# Designing a minibinder against OsmC

A surface rich in long, charged side chains poses an awkward chemical problem: its charges are already well solvated, and a binder must repay whatever water it displaces. This site on the osmotically inducible protein OsmC, from the Bacteroidota/Chlorobiota group, is largely helical and mixes lysine, arginine and other polar residues with some hydrophobic surface.

Target sequence: MPKIEIKRLNDNYLMEAKAENGSTVLLDASKAAGGDESGFSPMQLLLAGLGGCTSIDVISILKKQRADIKDMQVTVEGERQKGVVPSLWEKAHVHFKFFGNLENEKAARAIELSMTKYCSATKTLEMSCAITYSFEVIKQSIVL

Starting binder, 68 residues: GEEEFERLLHLDFRLKAAASDEEAEAVVREMRRRIPEAEPSNRARYRDAFGEDLEAAEADIAYRKRHQ

Folding the sequences together gives this model.
Amino acid sequence: MPKIEIKRLNDNYLMEAKAENGSTVLLDASKAAGGDESGFSPMQLLLAGLGGCTSIDVISILKKQRADIKDMQVTVEGERQKGVVPSLWEKAHVHFKFFGNLENEKAARAIELSMTKYCSATKTLEMSCAITYSFEVIKQSIVL
Amino acid sequence: GEEEFERLLHLDFRLKAAASDEEAEAVVREMRRRIPEAEPSNRARYRDAFGEDLEAAEADIAYRKRHQ
């Protein structure tokens, strides 16, 4: 059974989360909630998990298709429910930016496969969060 | 063509998510059965695309059986 251990690091809200493989991430509260923003807020980490999970799927699919990509950058933007407590992620949008000679149809299909079938983070969050996605492909020969 | 690739891709995702060696072995057997049955022009492509995951899974299973 996978386990995460969380340890408080100061007299405020700074914490370290540690996975069984030794990987760590810092957590903190926002300044509005009395923290120092010295790590991810827990709600930000959910968005990072979403972006990371689908990115792994997309990379795996494109590698198996031998797609010619040089880099991939992913952003996740979220919107919280307003006027309620607790306020959930109401919406999340995942944008993929691919650098390389990648056909738009391959990029679109890889994202679709992940977001509709394989991304566990998407399937976990979609019960309460409207998840959307988009992409763009940037060719290496962009000269102004 | 792409339907067979995506069926193998589905099996590959199941392999990575397998909860037991028995489940992983069943998926490996199915993938290794399907690749030589693919269209002849795609067999090398599929061996290249999925072979590393298959070999890694087989090695992990063999290691755990020796150390159980």

The binder's first helix lies against target Asp57, Ile61, Lys64, Gln65, Arg109, Leu113 and Tyr118, while its third helix meets Lys64 and the loop residue Arg66. All structures and outcomes here are computed predictions, judged at the interface, and none is measured. Each round changes the best design so far, called the parent.

## Round 1: F5Y/A49G

F5Y/A49G is predicted to be severely damaging. In the parent, binder Phe5 packs against target Lys64 and Gln65, and binder Ala49 rests on Lys64 while hydrogen bonding to it through the backbone. The variant cannot be placed reliably on the target, so its contacts are unknown. Glycine may loosen the third helix, or the added hydroxyl may fit poorly. The parent stays.

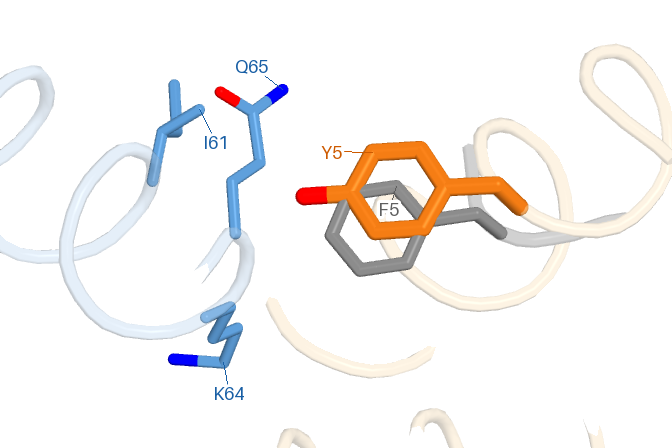
F5Y near target Ile61, Lys64 and Gln65, with the old side chain gray, the new one orange and target residues blue. In every panel, a dashed line is a polar contact in that particular model; a bond that most other predictions lack is treated as absent in the text.

## Round 2: E6H/A49I

E6H/A49I is expected to hurt badly, and its binding mode is too uncertain to interpret. Binder Glu6 normally forms a salt bridge with target Arg109 and lies against Leu113. Histidine cannot supply that negative charge, and the branched isoleucine could crowd target Lys64. Either might be responsible, and neither is kept.

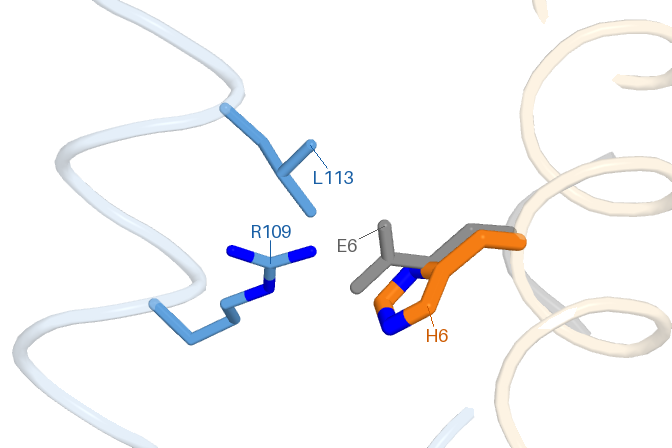
E6H with target Arg109 and Leu113.

## Round 3: R45W

R45W is predicted to be advantageous. Binder Arg45 has no persistent contact with the target, whereas Trp45 hydrogen bonds to the backbone of target Lys64 and packs against Arg66. An indole suits this spot, offering an NH donor and a broad face for an arginine to lie on. Removing a positive charge near a basic patch may also help. This design becomes the parent.

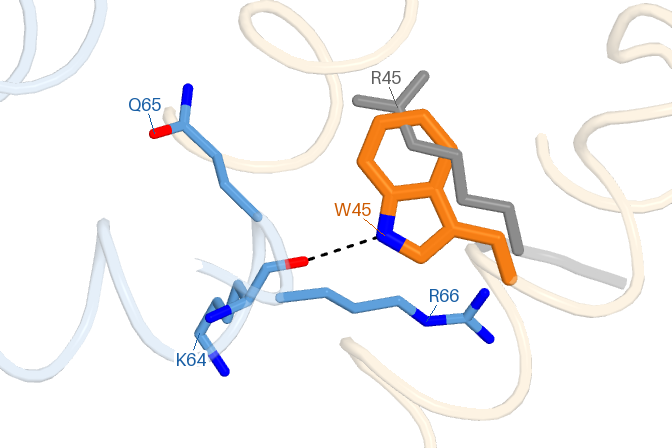
R45W beside target Lys64, Gln65 and Arg66.

## Round 4: A49W/D53Y

With A49W/D53Y, the predicted damage is large. Binder Trp49 still touches target Lys64 but lacks alanine's backbone hydrogen bond, and Tyr53 gives up the salt bridge from Asp53 to that lysine without finding another partner. Binder Phe50 also loses its hold on Lys64, although Asp12 now packs there. The bulky rings seem to disturb the arrangement around the lysine, and both are discarded.

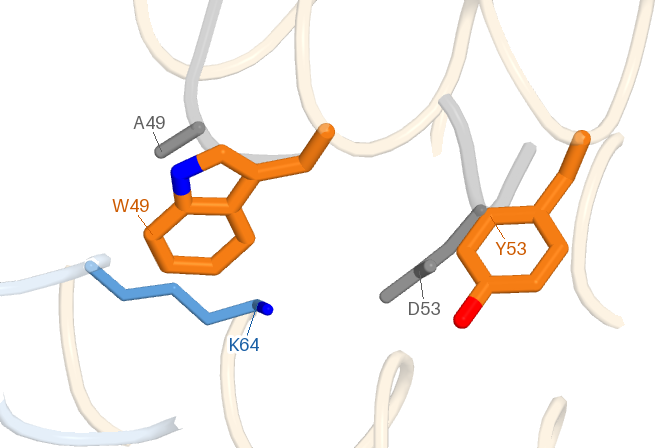
A49W and D53Y with target Lys64.

## Round 5: F5N/L9V/F13L

F5N/L9V/F13L is expected to hurt greatly. These positions form a hydrophobic stripe along the binder's first helix: Phe5 covers target Lys64 and Gln65, Leu9 covers Ile61 and Lys64, and Phe13 covers Asp57, Ile61 and Tyr118. Shrinking them together probably removes too much packing surface, though no trustworthy complex emerges to confirm this. The parent stands.

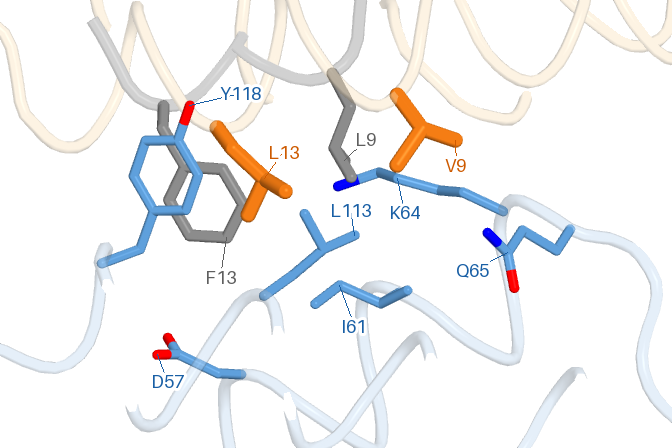
F13L and L9V facing target Asp57, Ile61, Lys64, Gln65, Leu113 and Tyr118.

## Round 6: F5L/E6D/A49M

F5L/E6D/A49M is predicted to be heavily damaging. Binder Leu5 keeps the same partners as phenylalanine. The shorter Asp6 preserves the salt bridge with target Arg109 but no longer packs against Leu113, and Met49 only grazes target Lys63 and Lys64, losing the backbone hydrogen bond. A new backbone hydrogen bond from binder Ser41 to target Arg66 does not compensate. The blame cannot be divided, and all the changes are dropped.

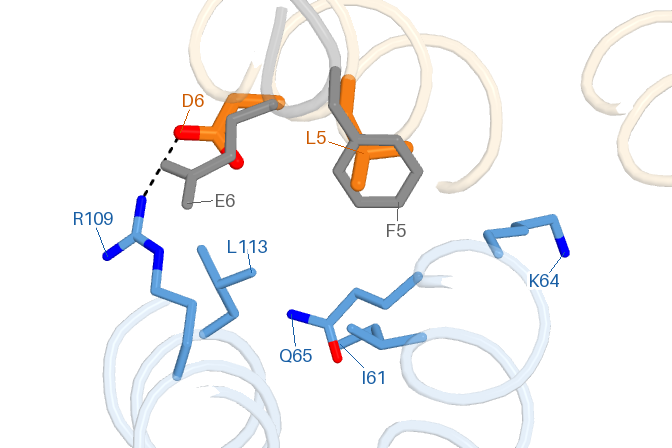
F5L and E6D with target Ile61, Lys64, Gln65, Arg109 and Leu113.

## Round 7: E2Q/H10D/A44E

E2Q/H10D/A44E is expected to help. Binder Gln2 hydrogen bonds to target Gln65, where Glu2 had no stable partner. Binder Asp10 retains histidine's hydrogen bond to target Tyr118 while giving up the packing against it, and Glu44, like Ala44, merely brushes target Arg66. The new amide contact may explain the gain, as may extra negative charge facing a basic surface. The changes go forward together.

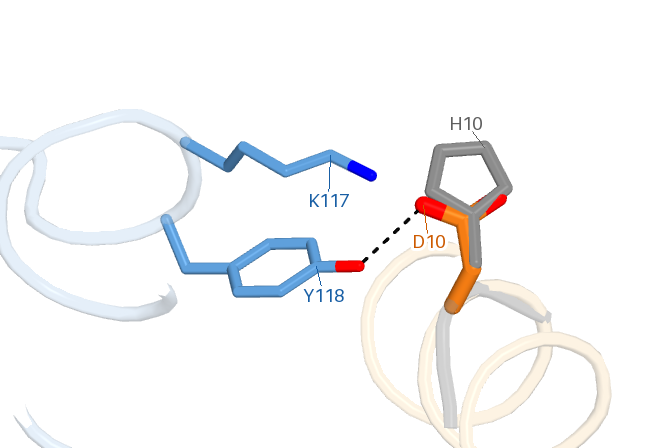
H10D near target Lys117 and Tyr118.

## Round 8: F13Y/S41K

F13Y/S41K is predicted to be tolerated, with no clear gain. Binder Tyr13 adds a hydrogen bond to target Asp57 and still packs against Asp57 and Tyr118, but loses phenylalanine's contact with Ile61. Binder Trp45 extends its packing to target Gln65, while position 41 makes no lasting contact as serine or lysine. Gains and losses may simply cancel, and the parent is retained.

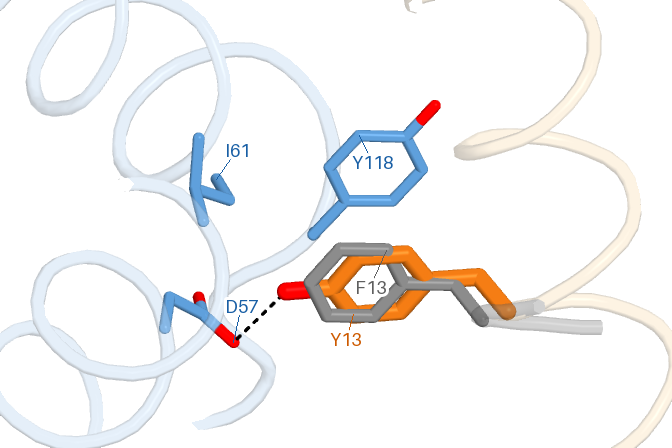
F13Y with target Asp57, Ile61 and Tyr118.

## Round 9: F13Y/P36A

The pairing F13Y/P36A is predicted to be advantageous. Binder Tyr13 again trades target Ile61 for a hydrogen bond to Asp57, a natural acceptor for its hydroxyl. Binder Trp45 again reaches target Gln65, and this time binder Leu9 also packs against target Tyr118.

Position 36, in the binder's second helix, has no steady target contact before or after. Replacing proline might let the helices settle differently, or Lys41 may have masked a benefit of tyrosine in round 8. Neither change is isolated, and both enter the parent.

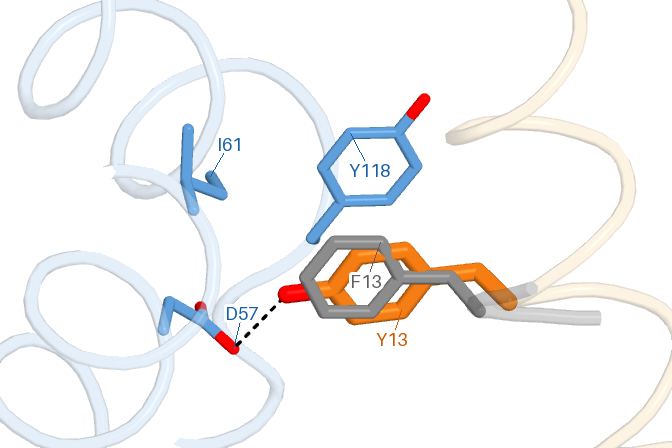
F13Y alongside target Asp57, Ile61 and Tyr118.

## Round 10: Y13F/A49I

Y13F/A49I is expected to hurt severely. Binder Phe13 regains target Ile61 and forfeits the hydrogen bond to Asp57. Binder Ile49 keeps alanine's contacts with target Lys64, yet binder Gln2 loses target Gln65, and binder Leu9 comes away from target Lys64 and Tyr118. Since earlier parents manage with Phe13, the likelier culprit is isoleucine, whose bulk could shift the whole binder. The variant is set aside.

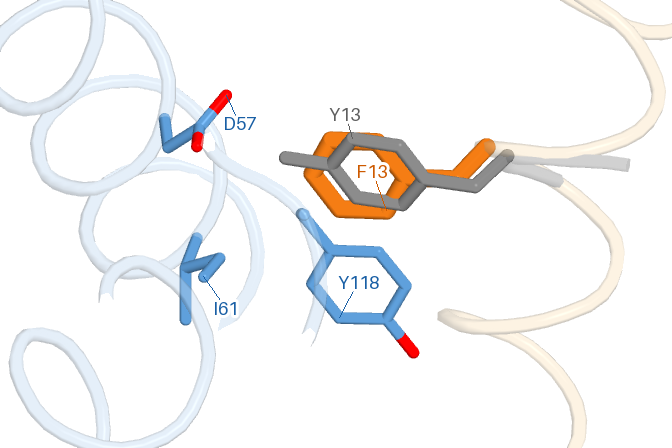
Y13F with target Asp57, Ile61 and Tyr118.

## Round 11: Y13K

On its own, Y13K is predicted to be damaging. Binder Lys13 replaces tyrosine's hydrogen bond to target Asp57 with a salt bridge and still touches Tyr118, but no longer packs against Asp57. An exposed ion pair on a flexible chain is apparently worth less here than a rigid ring covering both residues. Tyr13 stays.

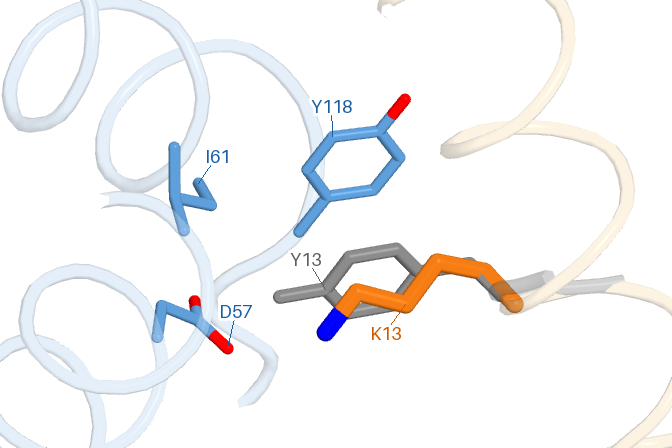
Y13K near target Asp57, Ile61 and Tyr118.

## Round 12: D10S/Y13F/E44P

D10S/Y13F/E44P is expected to hurt. Binder Ser10 makes only glancing contact with target Tyr118, losing aspartate's hydrogen bond, and Phe13 keeps its packing but cannot hydrogen bond to target Asp57. Binder Pro44 skims target Arg66 much as glutamate does. The lost polar contacts offer a plausible explanation, though proline could also strain the third helix. None of this carries forward.

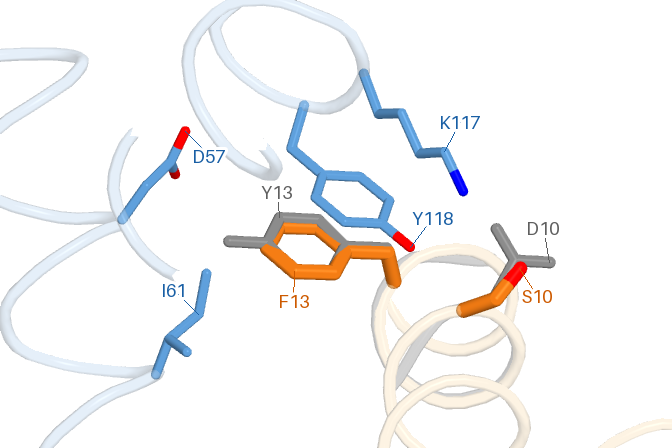
Y13F and D10S with target Asp57, Ile61, Lys117 and Tyr118.

## Round 13: D60M/K65R

D60M/K65R is predicted to make little difference. Both positions lie in the binder's third helix, and neither engages the target consistently with its old or new side chain. The parent remains in place.

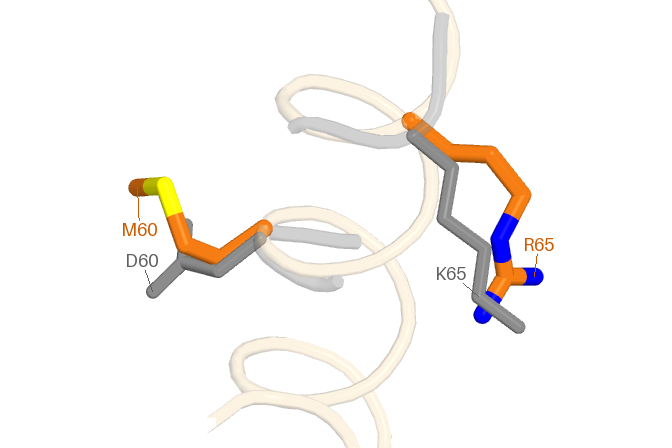
D60M and K65R, with no target residue close enough to draw.

## Round 14: A19G/E52R/K65R

The prediction for A19G/E52R/K65R is that it is tolerated. Binder position 19 sits in a loop and positions 52 and 65 in the third helix, all without sustained target contact before or after. Even with a charge reversal among them, they leave the outcome about the same and are not adopted.

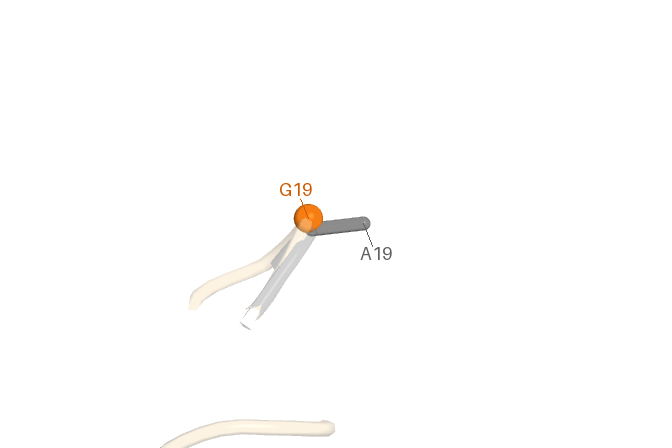
A19G, with no target residue near enough to appear.

## Round 15: D12S

D12S is expected neither to help nor to hurt. Binder Asp12 forms a salt bridge with target Lys64, and Ser12 has no regular partner. That bridge looks dispensable, perhaps because binder Asp53 also pairs with the lysine. With nothing gained, the parent keeps Asp12.

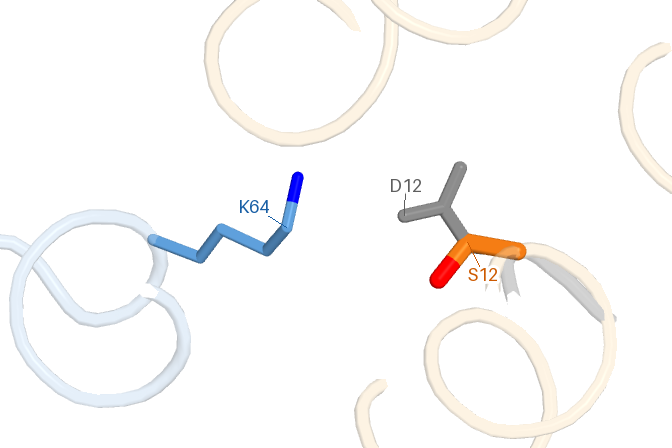
D12S beside target Lys64.

## Round 16: E6A

E6A is predicted to be strongly damaging. Binder Ala6 scarcely reaches target Arg109, losing both the salt bridge to it and the packing against Leu113. Glutamate seems to serve twice here, with its carboxylate meeting the arginine and its methylenes covering the leucine. That reading also fits the histidine and aspartate variants, although other changes accompany those. Glu6 is kept.

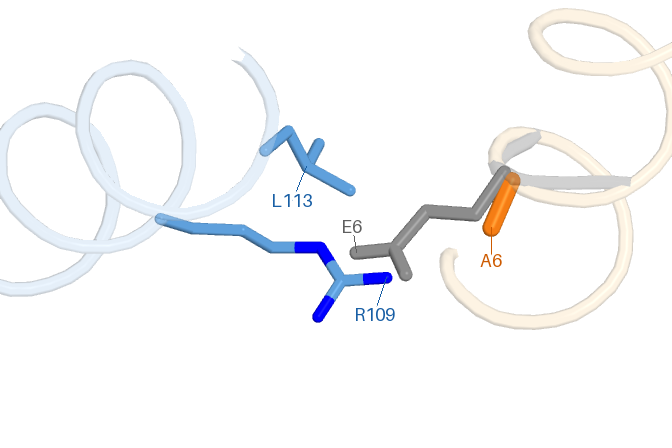
E6A with target Arg109 and Leu113.

## The resulting design

The best design overall comes from round 9 and carries E2Q/H10D/F13Y/P36A/A44E/R45W. It is predicted to bind far better than the starting design, with a confidently modelled interface.

Final sequence: GQEEFERLLDLDYRLKAAASDEEAEAVVREMRRRIAEAEPSNREWYRDAFGEDLEAAEADIAYRKRHQ

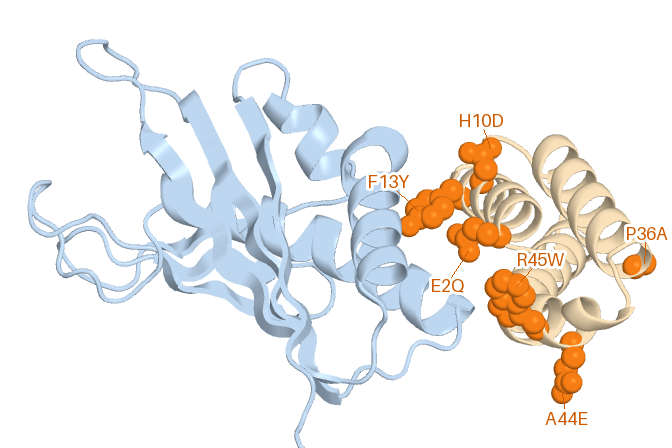
The final complex, with the target pale blue, the binder pale orange and side chains that differ from the start as orange spheres.

## What this target asks of a binder

On the binder's first helix, the predictions favor Glu6, long enough to span target Leu113 and Arg109, and substantial hydrophobic side chains at Phe5 and Leu9 over target Ile61, Lys64 and Gln65. Position 13 does better with tyrosine than with lysine, its ring covering target Asp57 and Tyr118. Binder Gln2 and Asp10 supply hydrogen bonds to target Gln65 and Tyr118, though their individual value is untested.

On the third helix, the predictions favor Trp45 against target Lys64, Gln65 and Arg66, with binder Asp48 pairing with that arginine. Binder Ala49, Phe50 and Asp53 gather around target Lys64, whose further salt bridge from binder Asp12 appears optional.

They argue against shortening Glu6, thinning the hydrophobic stripe or replacing Ala49. Every variant carrying glycine or a larger residue at position 49 fares much worse, although always alongside other changes, which suggests a close fit best served by a small, helix-favoring side chain.